# Nanobody variants against a Chitinibacteraceae aldolase

The surface this nanobody covers joins one face of a helix to neighbouring strands and a short acidic loop, mixing aromatic and charged side chains. It belongs to 2,4-dihydroxyhept-2-ene-1,7-dioic acid aldolase from Chitinibacteraceae. All structures and binding outcomes here are computed predictions, not laboratory measurements.

Target sequence: MPAAHATVMTPDGARFLFKLCKHFAKKIPVEFDERHGRAAFAFGHCTLTATDESLRFDCVSDSDEALARLQSVVVDHLALMTRANPLPVAWIAGA

Starting nanobody: EVQLVESGGGLVQPGGSLRLSCAASGFRFERSILSWVRQAPGKGLEWIGRIKLTGETNYNPSLESLVTISRDNSKNTLYLQMNSLRAEDTATYYCARDRLEPIGSPFVYVPDVWGQGTTVTVSS

Modelled complex:
């Protein structure tokens, strides 16, 4: 299955994870705590992992198109909460 | 220091009700998954239920009609409401903080902080 991951370097990983997962949980199944999250979209799933210095996203989808859509959802939502200090997201193909 | 402190235990008559409290400190309570567990004298641990960051609850099916778990994030306090108490509900009641273990999908819940417990005795 198509997959990609990215790691964003930030001391605020737990806060961003919490905000993202709480937002997604309004519409889709999400399990999360301060350090781990999993959001189950209709077109794939995203696992979030926070450390004291980073936030990692692991995305898996049924197709390249679905994966690109999932990656866009992640990037767009992170951008909304980082407008004052943007965090670039660099995707790496594969698990 | 990460702490959970239960209170509200005591002696209660059969058929009575009791609300237990669990005061939390040293961590971000509103970002945490919290649970209640009990241990009757001479028995193993029995999971009662949990409450998630979102307010969603899961209960042990055998206890679901007798208990209600709630949280008040403004007071960093977890609650367990128990109704229609019976002698078999005599136990030490613990609160715990759960963390998610990323061993697969779905995630597994693992207690990583425990309170000292509060004792409830149901007796005539």
């Amino acid at each position: 299955m198509p997959a990609a991951h990215a790691t964003v370097m930030t001391p605020d990983g737990a806060r961003f994870l919490f905000k993202l997962c709480k937002h997604f949980a309004k519409k889709i199944p999400v399990e999360f705590d301060e350090r781990h999250g999993r959001a189950a979209f209709a077109f794939g799933h995203c696992t979030l992992t926070a450390t004291d210095e980073s936030l990692r996203f692991d995305c898996v989808s049924d197709s390249d198109e679905a994966l690109a859509r999932l990656q866009s959802v992640v990037v767009d939502h992170l951008a909304l909460m980082t407008r004052a200090n943007p965090l670039p997201v660099a995707w790496i193909a594969g698990a | 220091e990460v702490q959970l402190v239960e209170s509200g235990g005591g002696l209660v008559q059969p058929g009575g009700s009791l609300r237990l409290s669990c005061a939390a400190s040293g961590f971000r309570f509103e970002r945490s998954i919290l649970s209640w567990v009990r241990q009757a004298p001479g028995k193993g641990l029995e999971w009662i239920g949990r409450i998630k960051l979102t307010g969603e609850t899961n209960y042990n099916p055998s206890l679901e009609s007798l208990v209600t778990i709630s949280r008040d994030n403004s007071k960093n306090t977890l609650y367990l409401q128990m109704n229609s108490l019976r002698a078999e509900d005599t136990a030490t009641y613990y609160c715990a903080r759960d963390r998610l273990e990323p061993i697969g999908s779905p995630f597994v819940y693992v207690p990583d902080v425990w309170g000292q417990g509060t004792t409830v005795t149901v007796s005539s």

Numbering runs sequentially along each chain and follows no antibody scheme. Mutations are always in the nanobody, and each variant is compared with the baseline, the best design so far.

## R31Y and R99D

Arg31 in CDR1 lies against target Phe18 and forms a salt bridge with Glu34, while Arg99 in CDR3 grazes target Asp33. What happens when they become tyrosine and aspartate?

The variant comes out far behind in the prediction, with no reliable pose. Losing two positive charges and adding a negative one near an acidic loop may be responsible.

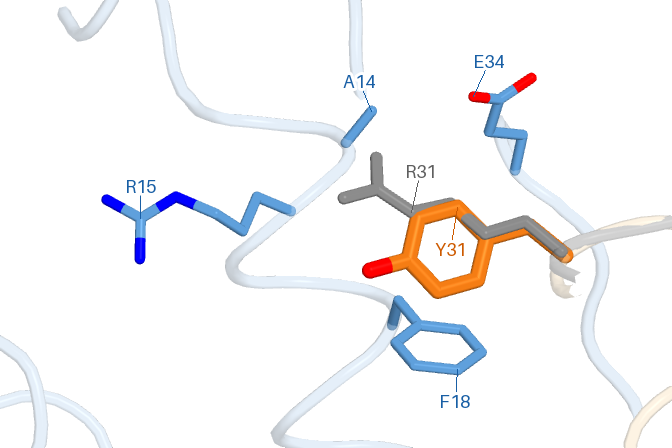
R31Y is laid onto the baseline's pose, with the old side chain gray, the new one orange, and target Ala14, Arg15, Phe18 and Glu34 blue. The close-ups each come from a single predicted structure, whose polar contacts are dashed; the description keeps to bonds found in a majority of the models.

## L53R and Y109F

Leu53 in CDR2 contacts target Phe18, Phe32 and Asp33, and Tyr109 in CDR3 hydrogen-bonds to target Glu31. How do arginine and phenylalanine compare?

Together they are predicted to impair binding severely, and no dependable complex emerges. Either a charge on the aromatic patch or the missing hydroxyl could be the cause.

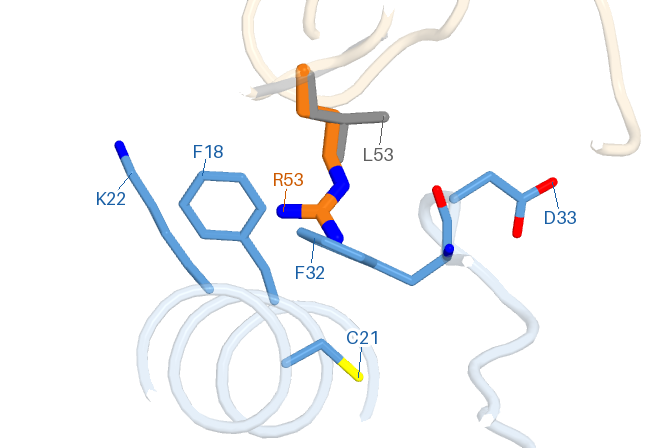
L53R is overlaid on the baseline's pose near target Phe18, Lys22, Phe32 and Asp33.

## E30L and L100K

Glu30 in CDR1 brushes target Phe18. Leu100 in CDR3 rests on target Glu31, Phe32 and Asp33, with a backbone hydrogen bond to the last. What follows from leucine at 30 and lysine at 100?

The pair is predicted to be very harmful, leaving the nanobody's placement uncertain. Lysine may fit leucine's site poorly despite the nearby acids, though neither mutation is isolated.

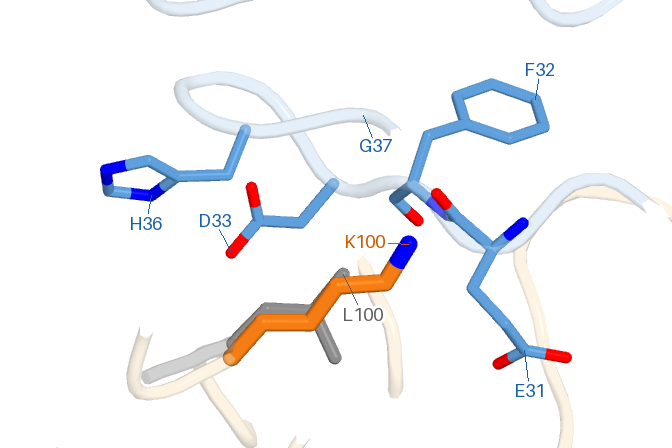
L100K is placed on the baseline's pose beside target Glu31, Phe32, Asp33 and His36.

## L53D and L100W

Both leucines touch target Phe32 and Asp33. What if one becomes acidic and the other a large aromatic?

This variant falls far behind in the prediction and has no trustworthy pose. Aspartate could be repelled by target Asp33, tryptophan could be too bulky, or both.

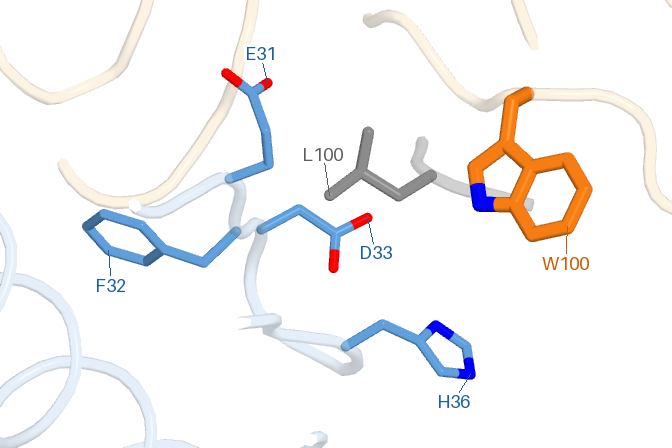
L100W is superimposed on the baseline's pose with target Glu31, Phe32, Asp33 and His36.

## K52R and F107S

Lys52 in CDR2 forms a salt bridge with target Glu31, and Phe107 in CDR3 covers target His36, Gly37 and Arg38. How do arginine and serine fare?

Predicted binding is greatly impaired, and the pose is unreliable. Since arginine preserves the charge, losing the ring over the strand seems the likelier cause.

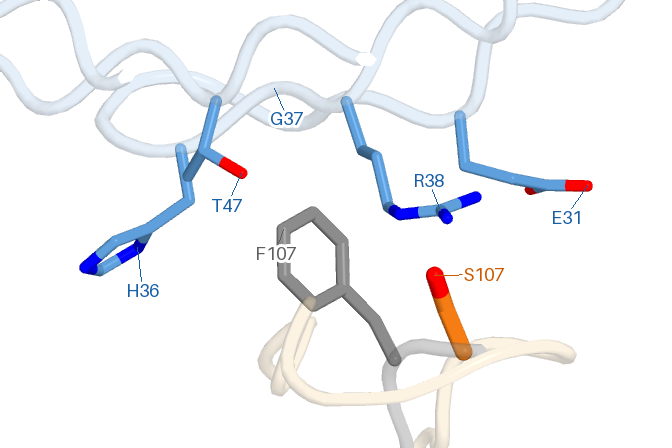
F107S appears with target His36, Gly37 and Arg38.

## R28H

Arg28 in CDR1 makes a salt bridge with target Glu34. What does histidine do here?

The mutation is predicted to be harmless, and the baseline stays. His28 hardly reaches Glu34, and nanobody Ser105 loses its hydrogen bond to target Arg38, suggesting that neither interaction is essential.

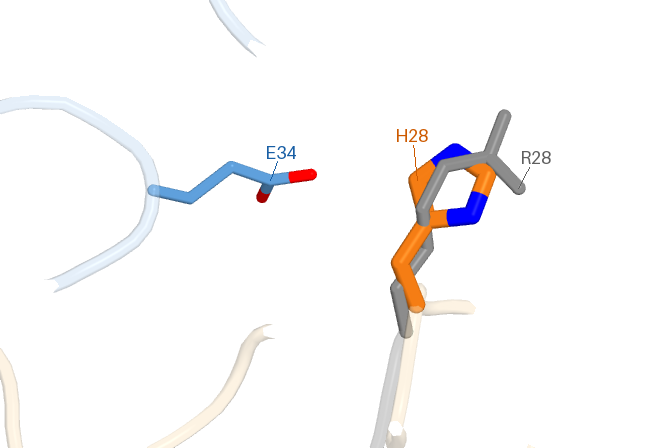
R28H is shown beside target Glu34.

## K52N

Lys52 pairs with the charge of target Glu31. Does a shorter, neutral asparagine change anything?

It comes out about level in the prediction and is not kept. Asn52 only grazes Glu31, so the salt bridge may barely repay the cost of displacing water.

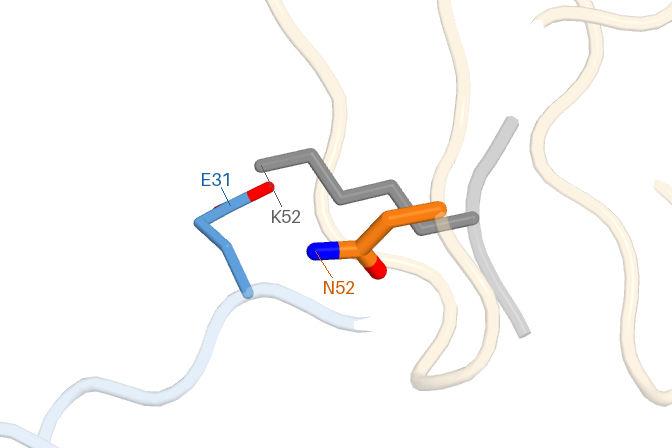
K52N is shown beside target Glu31.

## S105D

Ser105 in CDR3 touches target Arg38 and hydrogen-bonds to it. What is the effect of aspartate?

Predicted binding is essentially unchanged, so serine stays. Asp105 forms a salt bridge with Arg38, apparently trading one polar contact for another of similar worth.

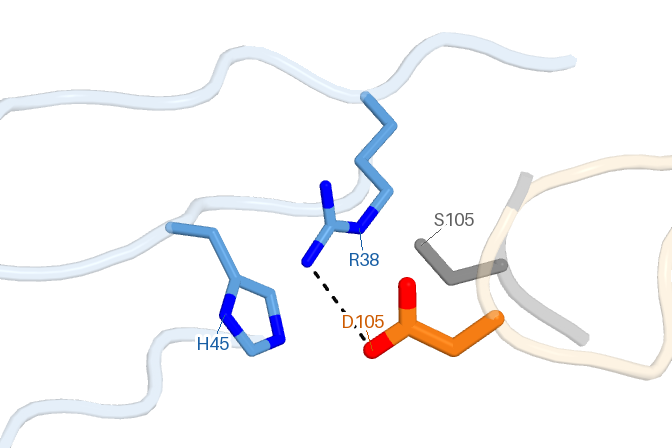
S105D appears with target Arg38 and His45.

## R31F

Arg31 contacts target Phe18 and pairs with Glu34. How does an uncharged ring compare?

The swap is predicted to be harmless but is not adopted. Phe31 touches both residues without the salt bridge, so its packing may compensate for the lost charge.

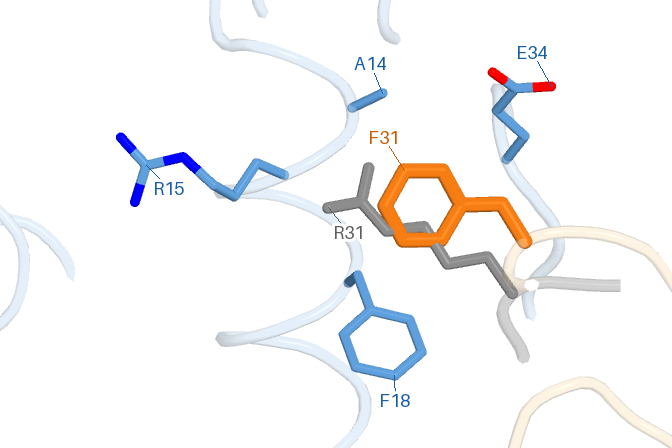
R31F is drawn with target Ala14, Arg15, Phe18 and Glu34.

## L100Y

Leu100 lies along target Glu31, Phe32 and Asp33. What happens with tyrosine there?

This single mutation is predicted to be very harmful, and no credible pose remains. Together with the lysine and tryptophan variants, it suggests a site suited to a compact, nonpolar side chain.

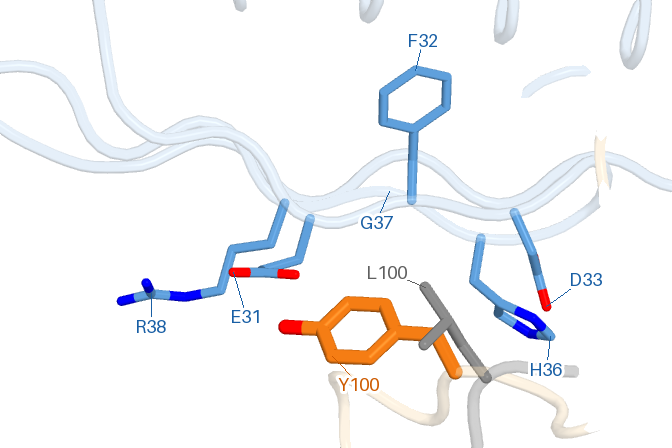
L100Y is drawn with target Glu31, Phe32, Asp33 and His36.

## L53V

Leu53 spans target Phe18, Phe32 and Asp33. What does shortening it to valine do?

The variant comes out ahead in the prediction and becomes the baseline. Val53 keeps both aromatic contacts and releases Asp33, while nanobody Leu100 loses contact with target Glu31. A smaller hydrophobic group may fit the rings without crowding the acid.

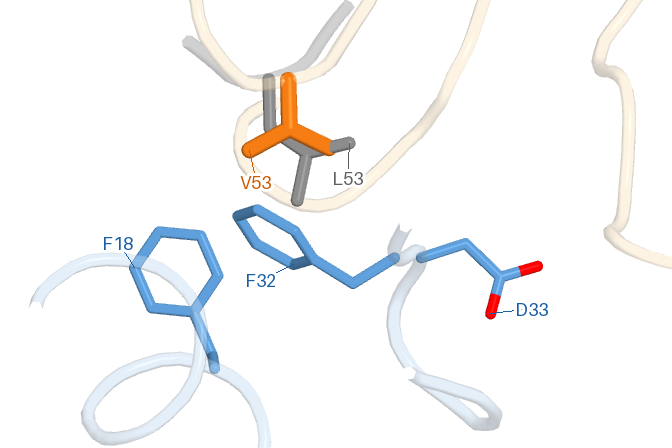
L53V appears with target Phe18, Phe32 and Asp33.

## R31Y

In this baseline, Arg31 touches target Arg15 and Phe18 and retains its salt bridge with Glu34. How does tyrosine alone fare?

It is predicted to improve binding and is carried forward. Tyr31 meets target Ala14, Phe18 and Glu34, its backbone hydrogen-bonds to that of Glu34, and nanobody Leu100 regains target Glu31. The ring may seat CDR1 better. This casts suspicion on R99D in the earlier pair, although the baseline differs.

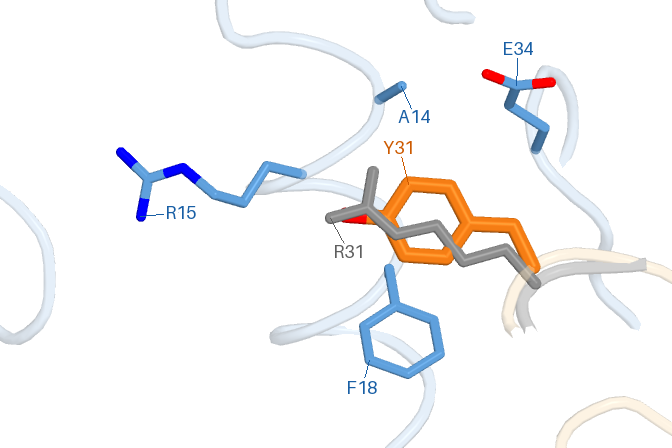
R31Y is shown among target Ala14, Arg15, Phe18 and Glu34.

## T54L

Thr54 in CDR2 rests against target Phe32. What comes of a longer, nonpolar leucine?

The mutation is predicted to be helpful and joins the baseline. Leu54 keeps Phe32 and reaches Lys22 on the target helix, while nanobody Tyr31 adds target Arg15. Covering the hydrocarbon stem of Lys22 plausibly extends the hydrophobic interface.

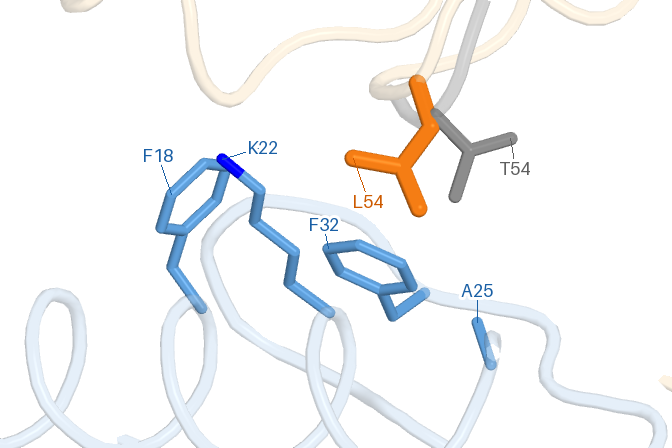
T54L is drawn with target Phe18, Lys22, Ala25 and Phe32.

## R28D

Arg28 now leans against target Glu34. What happens when its charge is reversed?

The variant comes out behind in the prediction and is dropped. Asp28 sits close to the similarly charged Glu34, and nanobody Tyr31 loses target Arg15. Since histidine is tolerated earlier, repulsion is a likelier explanation than the loss of arginine.

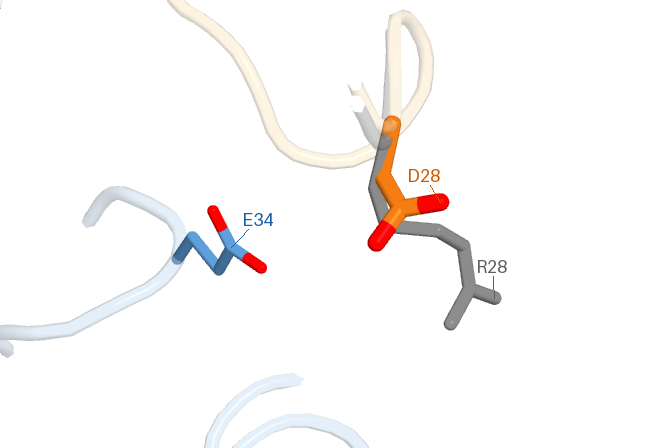
R28D is shown beside target Glu34.

## P102N and P106G

In CDR3, Pro102 contacts target His36, while Pro106 has no consistent target partner. How do asparagine and glycine compare?

The pair is predicted to improve binding, and both are kept. Asn102 only brushes target Thr47, and Gly106 makes no lasting contact. However, nanobody Leu100 gains a backbone hydrogen bond to target His36, and nanobody Phe107 reaches target Glu31. Removing rigid prolines may let the loop settle, though neither mutation can be credited alone.

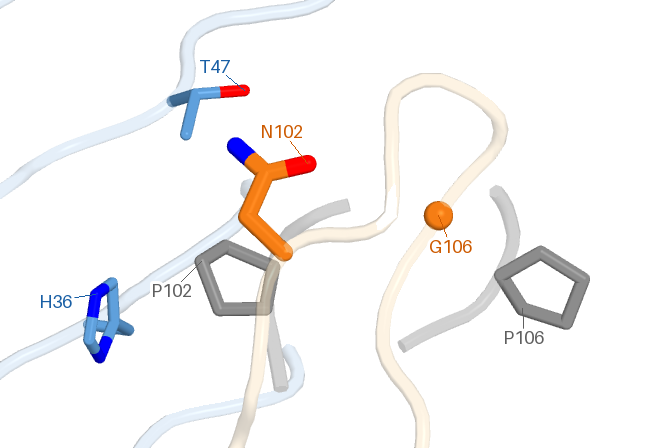
P102N and P106G appear with target His36 and Thr47.

## K52G and Y109R

Lys52 and Tyr109 both press against target Glu31, contributing a salt bridge and a hydrogen bond respectively. What if they become glycine and arginine?

The combination is predicted to be harmful, so the baseline stands. Arg109 forms a salt bridge with Glu31, while Gly52 has no stable contact. Given the tolerance for K52N, the cost may lie in the lost ring or glycine's flexibility.

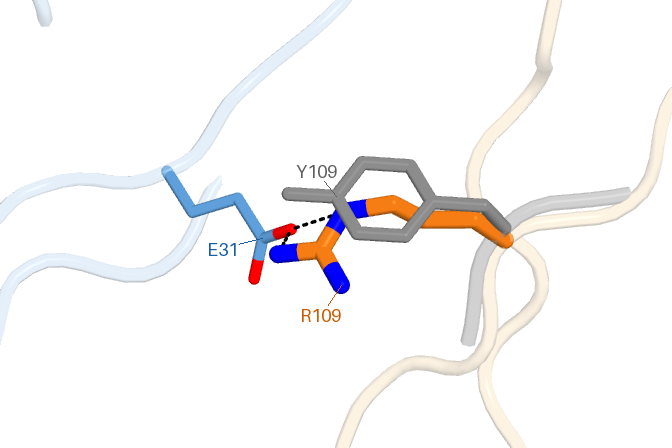
Y109R is shown beside target Glu31.

## R99E

Arg99 makes only glancing contact with target Asp33. Does glutamate make a difference?

It is predicted to impair binding and is not kept. Glu99 still scarcely meets Asp33, and nanobody Arg28 gains contact with target Glu34, so contacts do not explain the result. Longer-range repulsion from the acidic loop would fit both this and the R99D variant.

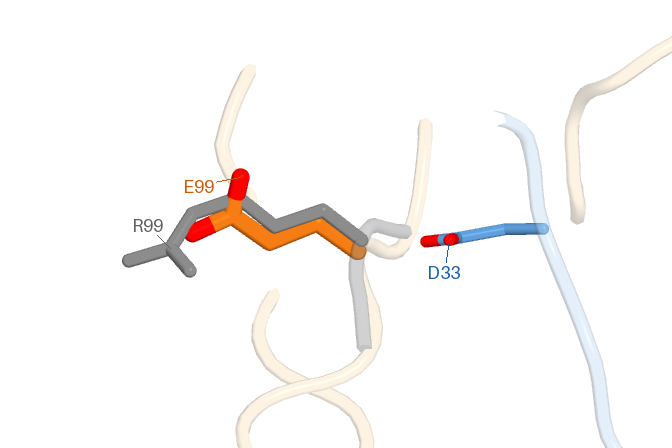
R99E is shown beside target Asp33.

## The resulting design

The best design carries R31Y, L53V, T54L, P102N and P106G. It comes out far ahead of the start in the prediction, with a confidently modelled interface.

Final nanobody: EVQLVESGGGLVQPGGSLRLSCAASGFRFEYSILSWVRQAPGKGLEWIGRIKVLGETNYNPSLESLVTISRDNSKNTLYLQMNSLRAEDTATYYCARDRLENIGSGFVYVPDVWGQGTTVTVSS

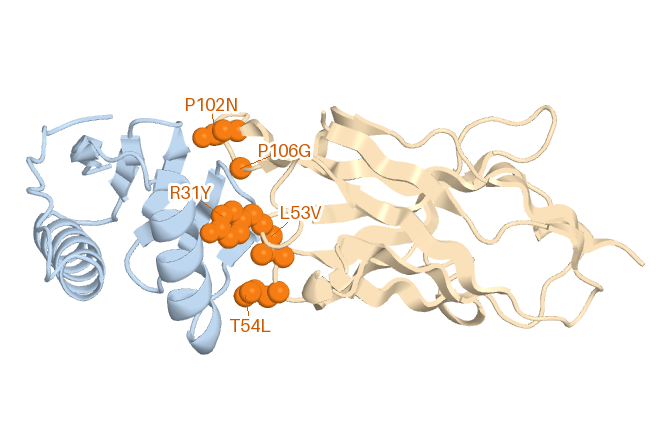
The whole complex shows the target in pale blue and the nanobody in pale orange, with mutated side chains as orange spheres.

## What this target wants from a binder

The predictions favor close packing around target Phe18 and Phe32, supplied by an aromatic Tyr31, a compact Val53 and a longer, nonpolar Leu54. In CDR3, they favor Leu100, with backbone hydrogen bonds to target Asp33 and His36, and replacing prolines 102 and 106 together. The rings of Phe107 and Tyr109 seem worth keeping, although that evidence comes from paired mutations.

Individual salt bridges, including the one from Lys52 to target Glu31, appear to matter less. The predictions argue against acidic residues at nanobody positions 28 and 99, bulky aromatics at 100 and, less certainly, charges at 53 or 100.